Side-chain substitutions in a nanobody designed against a helix-turn-helix transcriptional regulator

The target is a helix-turn-helix transcriptional regulator from Paenibacillaceae, or possibly one domain of it.

Target sequence: MLGHVLIPENIGSTGSPDALTHAEREVLQLLAKEKTNKEIALELAISQRTVEYHLASINQKLGVKTRIGAIVKGFELGLLF

Starting nanobody, numbered sequentially along the chain: QVQLQESGGGLVQPGGSLRLSCAASGSTSSIRVMGWYRQDPGKGRELVALINRRGKTLYAGSVKGRFTISRDNAKNTVYLEMSSLKPEDTAVYYCNAVTEDWSGYYRQFWGQGTQVTVSS

Computed backbone of the complex, before any changes:
């Protein structure tokens, strides 16, 4: 059935909840709890550079430019808890 | 552009209840999300609860089941009903609003804070 679905005009320009990786979802959850990049890195046992990479990817996938935008979109799309 | 005024804080005993209110004024039509954060002295603010225009809510695990966030669209006011209060709920509670402009830019606005103290 889905093989007959026309590509929506916005499919290539907006992210979807299913586009986030497991690591990206973990980063987003901690971001919503007001954790700093350093705190996120420590909690997930990864480098701050890796956290920054994930945040940039989240922003791109969600179509936002800021940390607060990512939190709002994550909340609206059901990605946060 | 958005002003937030909190009220309802105070001193209560453990197990007690409080209701916080946050009235928004100014450019309120651009508000996407409102919520409550709290802060102990010398620490960062932590999320307590969020609510959007459609009434979807999110709670911190530490308050889930005890606190309820709600909104009154006609008054541009958000409430936090707090019950079964514990000493660890003692904090300054801040109202938060997030706006989105026509270009998709998000901005945050904060209230002045209201003190909640839970002690016997």
């Amino acid at each position: 059935m889905l093989g007959h679905v026309l590509i929506p005009e916005n499919i290539g320009s907006t992210g979807s909840p299913d586009a986030l990786t497991h690591a990206e979802r973990e980063v987003l959850q901690l971001l919503a709890k007001e954790k700093t990049n350093k705190e996120i890195a420590l909690e997930l046992a990864i480098s701050q550079r890796t956290v920054e990479y994930h945040l940039a990817s989240i922003n791109q996938k969600l179509g936002v430019k800021t940390r607060i935008g990512a939190i709002v979109k994550g909340f609206e799309l059901g990605l946060l808890f | 552009q958005v002003q937030l005024q909190e009220s309802g804080g105070g001193l209560v005993q453990p197990g007690g209840s409080l209701r916080l209110s946050c009235a928004a004024s100014g450019s309120t039509s651009s508000i996407r999300v409102m919520g409550w954060y709290r802060q102990d002295p010398g620490k960062g603010r932590e999320l307590v609860a969020l609510i959007n225009r459609r009434g979807k809510t999110l709670y911190a695990g530490s308050v889930k089941g005890r606190f309820t966030i709600s909104r009154d669209n006609a008054k541009n006011t958000v409430y936090l009903e707090m019950s079964s209060l514990k000493p660890e709920d003692t904090a300054v509670y801040y109202c938060n609003a997030v706006t989105e402009d026509w270009s998709g830019y998000y901005r945050q606005f904060w209230g002045q804070g209201t003190q909640v103290t839970v002690s016997s």

All structures and binding effects described here are computed, and only experiments could confirm them.

The first variant combines L58K in CDR2 with Y106E in CDR3 and is predicted to bind far more weakly than the starting design. Originally, nanobody L58 rests against target F75, L80 and F81, while Y106 covers target I68, G69 and V72. The variant cannot be placed reliably on the target, so its contacts are unknown. Putting charges against these nonpolar surfaces is probably costly, although the loss cannot be divided between the two substitutions. The starting design remains the running best.

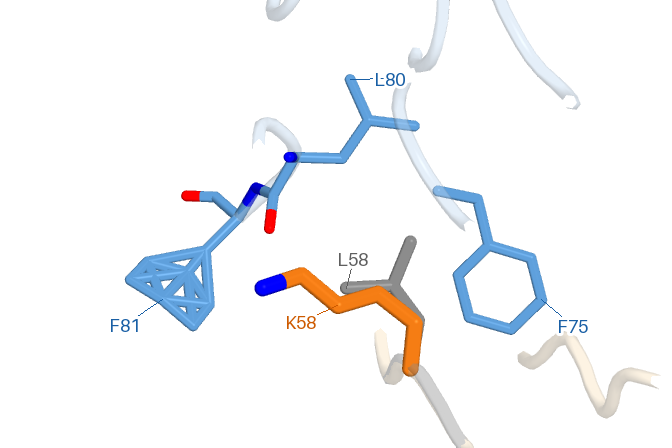
L58K beside target F75, L80 and F81, with the variant laid onto the earlier pose, the old side chain in gray, the new one in orange and target residues in blue. The close-ups each come from a single predicted structure, whose polar contacts are dashed; the discussion ignores those that don't recur across predictions.

R107T, in CDR3, leaves predicted binding essentially unchanged. The arginine has no stable contact with the target, and the threonine only grazes target I68. A position so peripheral can plausibly give up its long, charged side chain at little cost. The substitution is not kept.

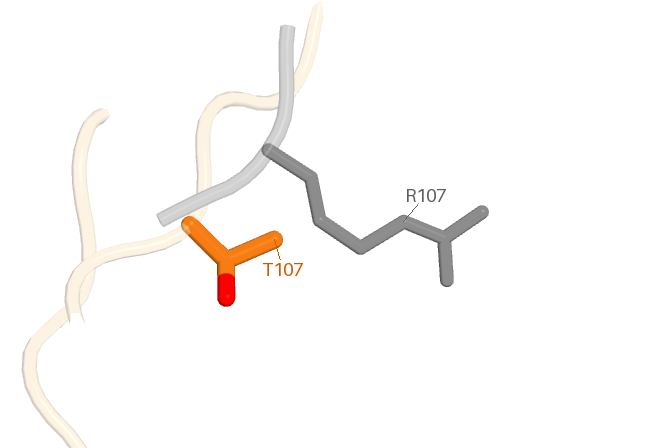
R107T, with no target residue near enough to be drawn.

The neighbouring CDR3 substitution Q108E also makes no appreciable difference to predicted binding. Glutamine and glutamate are similar in shape, and both lie against target I68. The glutamate brings a negative charge close to target E34, but any repulsion appears to be small or offset. The running best is unchanged.

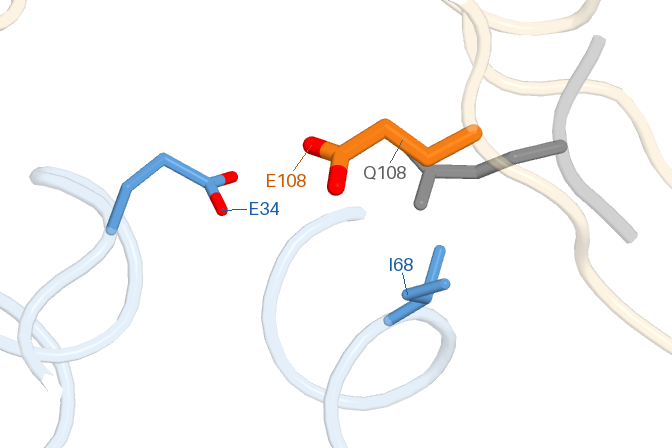
Q108E with target E34 and I68.

With Y106F, the nanobody is predicted to bind about as tightly as before. The tyrosine contacts target I68, G69 and V72, whereas the phenylalanine keeps G69 and V72 and exchanges I68 for V64 and K73. The hydroxyl therefore seems dispensable in this design, where an aromatic ring remains to cover the target helix. Tyrosine is retained.

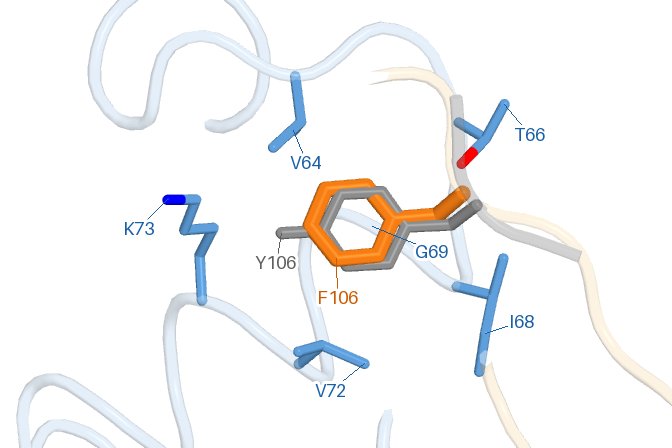
Y106F among target V64, T66, I68, G69, V72 and K73.

V98Y, also in CDR3, is predicted to improve binding. The valine touches target I68 and V72, and the larger tyrosine keeps both while reaching I71 on the same helix. Elsewhere, nanobody Y37 gains a hydrogen bond to the backbone of target A32, nanobody Q108 forms one to target E34, and framework W110 settles against E34 as well. Nanobody V33 loses contact with target V72. The ring probably fills space that valine leaves empty, and may help seat the framework against the target. This variant becomes the running best.

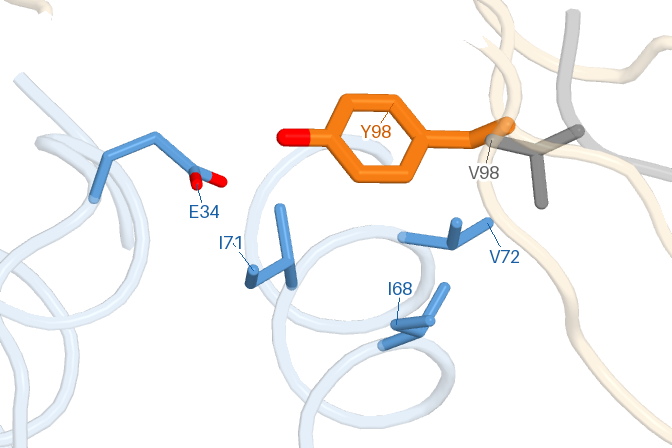
V98Y with target E34, I68, I71 and V72.

Adding I51V in CDR2 together with Q108E gives a variant that is predicted to bind more tightly than the running best. Position 51 only brushes target F75, whether it holds isoleucine or valine. Position 108 stays against target I68 but trades its hydrogen bond to target E34 for a nearby like charge, and nanobody Y98 now donates a hydrogen bond to E34. That new bond may contribute, yet neither substitution is tested alone in this background, so the gain belongs to the pair. Both are carried forward with V98Y.

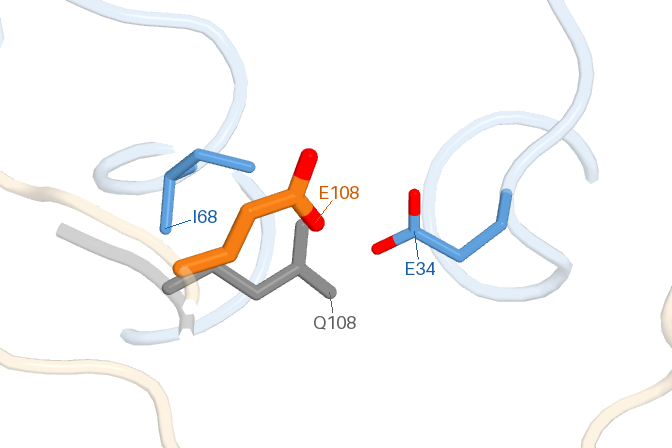
Q108E, in the variant that also carries I51V, with target E34 and I68.

Y98I is predicted to impair binding. Isoleucine preserves the contacts with target I68 and V72, but it does not reach I71 and has no hydroxyl to offer E34. Nanobody R32 also loses contact with target V72, as does nanobody E108 with target I68. Hydrophobic character alone seems insufficient here, with the reach and polar tip of tyrosine likely to matter. Y98 stays in the running best.

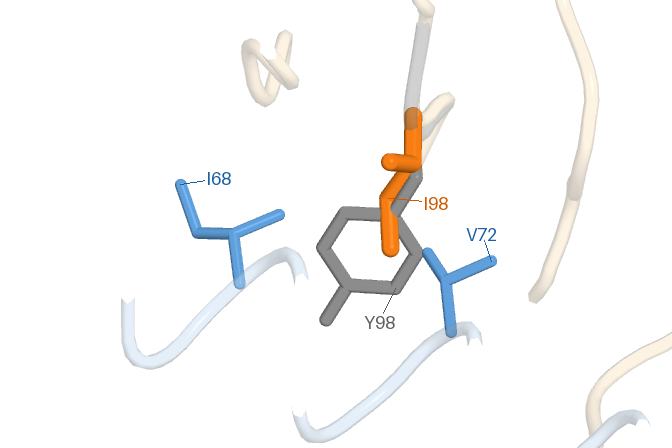
Y98I with target I68 and V72, the previous nanobody laid onto the new pose.

The CDR2 variant K56N is predicted to bind much more weakly. Lysine lies against target F75, whereas asparagine meets F81 instead and the nanobody shifts on the target. Nanobody Y37 loses its hydrogen bond to the backbone of target A32, and nanobody R32 leaves target V72. New contacts, including nanobody L50 with target V72 and Y106 with target K73, evidently do not compensate. The long, flexible stem of lysine may provide packing against F75 that a short amide cannot. The variant is discarded.

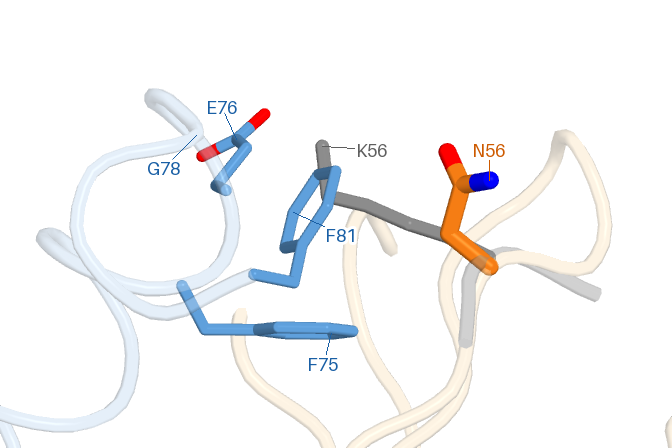
K56N near target F75, E76, G78 and F81.

A large loss of binding is predicted for V33F in CDR1. The valine of the running best sits against target V72 and F75, but the variant yields no trustworthy arrangement of the complex. Crowding is a reasonable inference, since a rigid phenyl ring needs considerably more room than valine, though there are no new contacts with which to check it. Valine is retained.

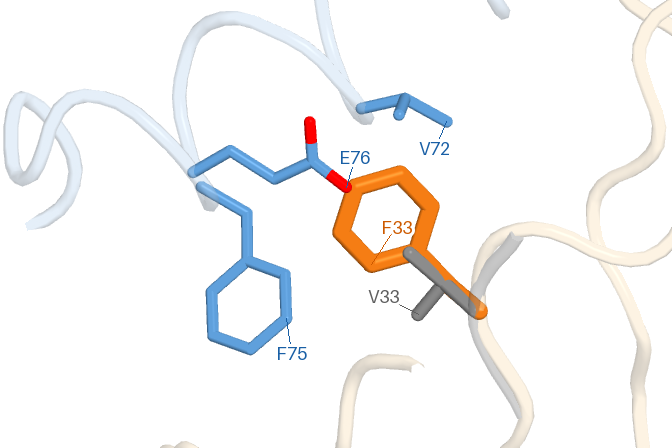
V33F with target V72, F75 and E76, the variant laid onto the earlier pose.

With R107S, the nanobody is predicted to bind more tightly. Arginine and serine each make only glancing contact with target I68, so the contacts do not explain the gain. An effect on the shape of CDR3 is conceivable, but simply removing arginine is not an established cause, because threonine made no difference in the starting design. R107S joins V98Y, I51V and Q108E in the running best.

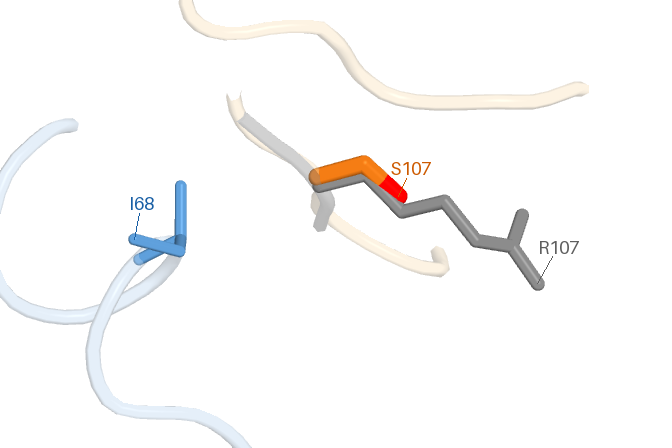
R107S beside target I68.

L50K, in CDR2, is predicted to impair binding severely. Like the leucine, the lysine contacts target F75, and it adds a salt bridge to target E34. However, the pose moves: nanobody Y37 loses its hydrogen bond to target A32 and its contact with target K33, and nanobody L58 parts from target L80. The salt bridge apparently cannot repay the disturbed packing and the likely cost of drawing a charge out of water. Leucine is kept.

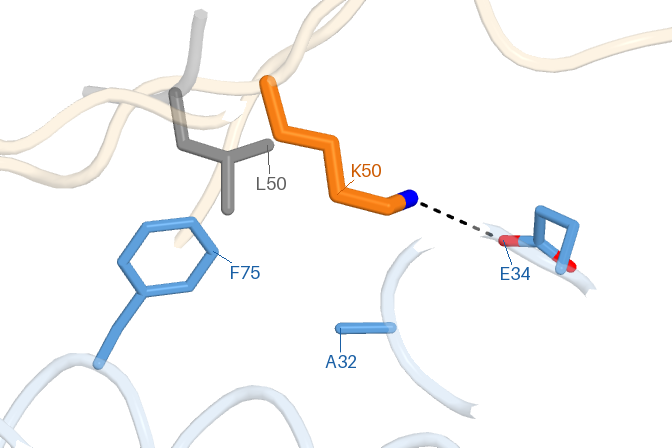
L50K with target A32, E34 and F75.

The double variant L58E with Y106L is predicted to bind far more weakly than the running best. Glutamate at 58 still touches target F75 and F81 but no longer L80, and leucine at 106 keeps target I68 while giving up G69 and V72. Nanobody A60 gains contact with target F81, and nanobody E108 forms a salt bridge with target R67. Meanwhile, the hydrogen bond from nanobody Y98 to target E34 disappears, along with the contacts of nanobody V33 with target V72 and Y37 with target K33. Both substitutions reduce nonpolar coverage, and this variant alone cannot show which matters more. Neither is adopted.

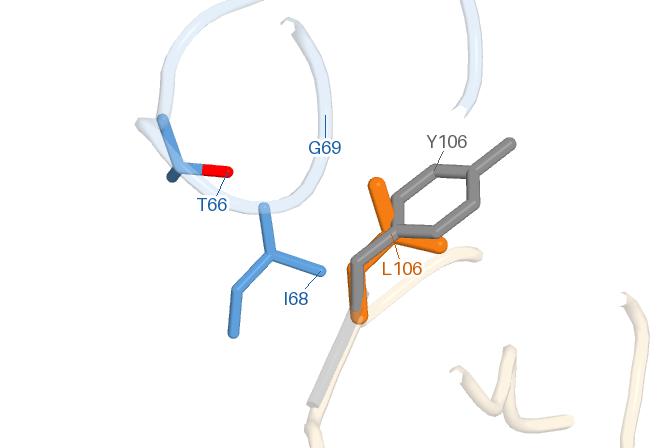
Y106L, in the variant that also carries L58E, with target T66, I68 and G69 and the previous nanobody laid onto the new pose.

Y98V, which restores the starting residue, is predicted to weaken binding greatly. Valine holds on to target I68 and V72 but forfeits the contact with I71 and the hydrogen bond to E34. Nanobody Y37, Y105 and W110 also lose their respective contacts with target K33, T66 and E34. Together with the isoleucine result, this suggests that the tyrosine supports the surrounding interface as well as making contacts of its own. The running best keeps Y98.

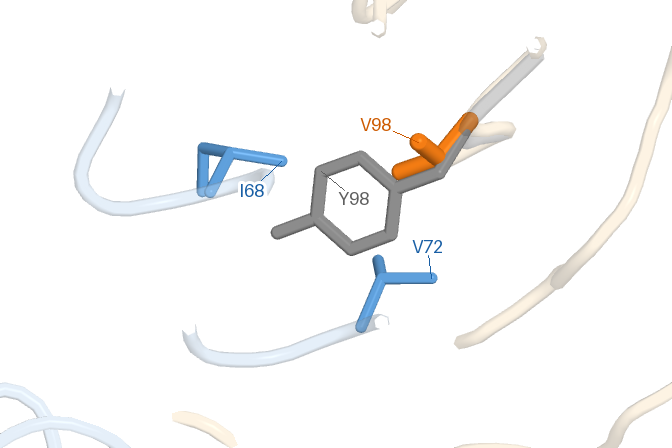
Y98V with target I68 and V72, the previous nanobody laid onto the new pose.

The E108N variant is predicted to bind more weakly. Asparagine still contacts target I68 and removes the like charge beside target E34, while nanobody Y105 loses contact with target T66. Relieving an apparent repulsion thus brings no net benefit. The shorter side chain may support CDR3 less well, which would fit the similar behaviour of glutamine and glutamate in the starting design, but the contacts leave the cause uncertain. E108 is retained.

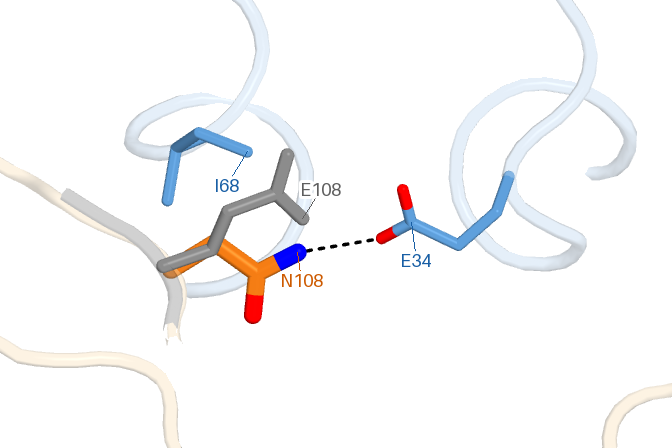
E108N with target E34 and I68.

For Y106S, the prediction is much weaker binding. The tyrosine's contacts with target I68, G69 and V72 give way to faint ones with G63 and V64, and the nanobody changes position. Its Y37 leaves target A32, K33 and E34 for I68, while its V33 meets target E76 and its E46 meets target E34. Serine keeps a hydroxyl but lacks the ring, the reverse of the tolerated phenylalanine, so the ring probably helps hold the pose. The substitution is not carried forward.

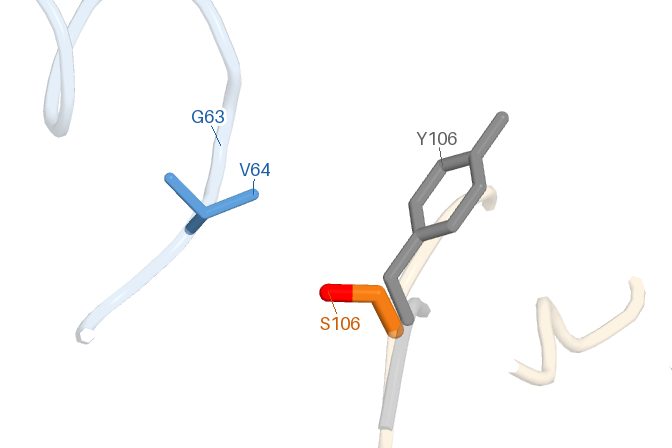
Y106S near target G63 and V64, the previous nanobody laid onto the new pose.

V51A has little effect on predicted binding. Alanine, like valine, is only marginally in contact with target F75. This side chain appears to contribute little directly to the interface, which would explain why it can shrink without consequence. The running best continues with V51.

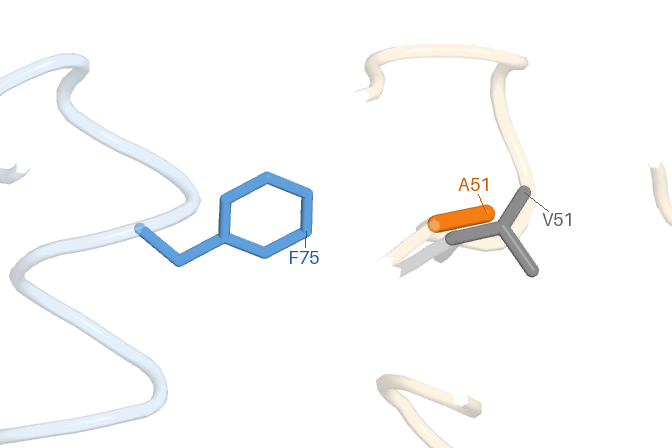
V51A beside target F75.

On its own, Y106L is predicted to impair binding substantially. Leucine contacts target I68 and G69 but misses V72, which both tyrosine and phenylalanine reach. The hydrogen bond between nanobody Y98 and target E34 is lost, as are the contacts of nanobody Y37 with target K33 and Y105 with target T66. A branched aliphatic group seems a poor replacement for a flat ring across this helix, where glycine leaves the surface open. Y106L could therefore account for the earlier loss alongside L58E, leaving the effect of that glutamate unresolved. Y106 stays.

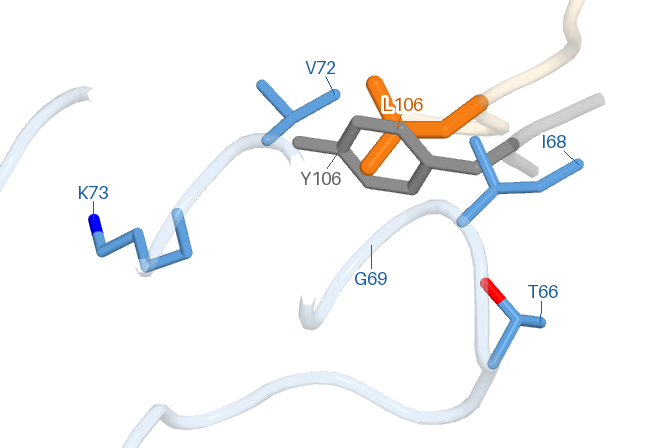
Y106L with target T66, I68, G69, V72 and K73.

Combining K56Y with E108N gives a variant predicted to bind far more weakly. Tyrosine at 56 scarcely meets target F75, against which the lysine lay, and asparagine at 108 keeps target I68 without the like charge near E34. Nanobody Y106 gains contact with target V64, but nanobody V33 and Y105 lose target V72 and T66, respectively. Since E108N alone gives a smaller loss, K56Y probably adds to the damage, perhaps because a rigid ring cannot lie along F75 as lysine does. Neither substitution is kept.

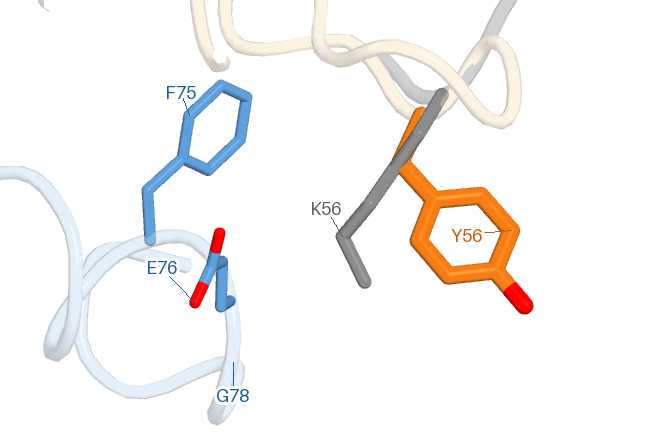
K56Y, in the variant that also carries E108N, with target F75, E76 and G78.

Y98R is predicted to reduce binding sharply. The tyrosine lies against target I68, I71 and V72 and hydrogen-bonds to E34, whereas no dependable pose emerges with arginine. Although arginine could in principle pair with E34, its charged group would probably be poorly accommodated among those hydrophobic side chains. The running best is unchanged.

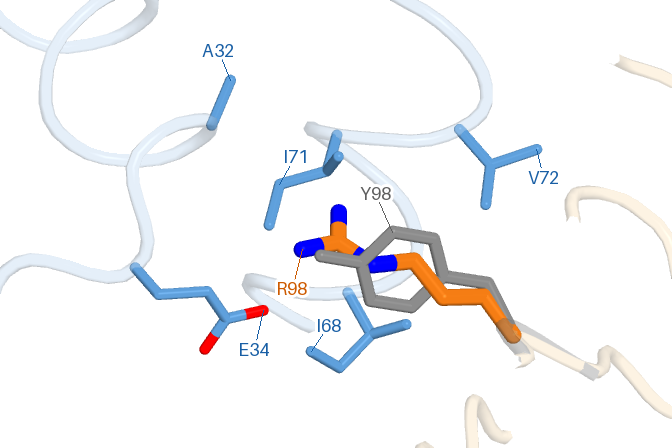
Y98R with target A32, E34, I68, I71 and V72, the variant laid onto the earlier pose.

The best design overall carries I51V, V98Y, R107S and Q108E. It is predicted to bind far more tightly than the starting nanobody, and its modelled interface is of moderate confidence.

Final sequence: QVQLQESGGGLVQPGGSLRLSCAASGSTSSIRVMGWYRQDPGKGRELVALVNRRGKTLYAGSVKGRFTISRDNAKNTVYLEMSSLKPEDTAVYYCNAYTEDWSGYYSEFWGQGTQVTVSS

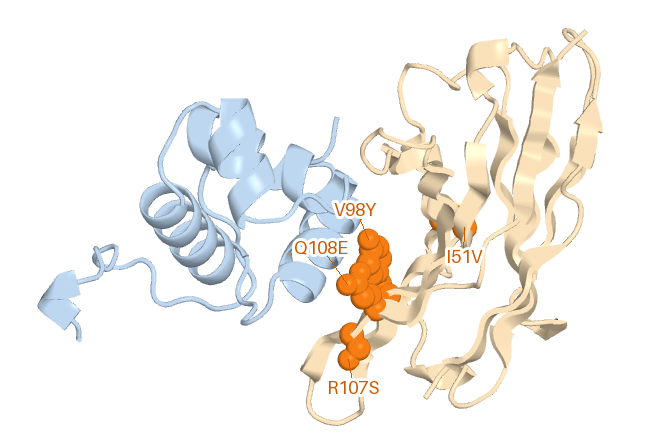
The whole final complex, with the target in pale blue, the nanobody in pale orange and the side chains that differ from the start as orange spheres.

The predictions favor a binder that covers the target's hydrophobic helical face at I68, G69, I71, V72 and F75, extending to L80 and F81. In this nanobody, CDR3 supplies aromatic rings for that face. Position 98 does best with tyrosine, which reaches target I71 and hydrogen-bonds to target E34, while position 106 calls for a ring, with phenylalanine matching tyrosine in the starting design. Around target F75, the preferred residues are a compact valine at 33, leucine at 50 and a long, flexible lysine at 56. Leucine at 58 suits the nonpolar surface there, although that position is never varied alone.

At the edges, the final model has nanobody Y37 hydrogen-bonded to the backbone of target A32, W110 against target E34, and nanobody R32 in a salt bridge with target E76, none of them tested by substitution. Glutamate is favored over asparagine at 108 and serine over arginine at 107, for reasons the contacts do not settle, and position 51 tolerates a smaller side chain. The predictions argue against replacing the rings at 98 and 106 with smaller aliphatic or polar groups, placing a bulky ring at 33, or introducing a charge into the hydrophobic contact at 50 or 98, even when a salt bridge to target E34 looks within reach.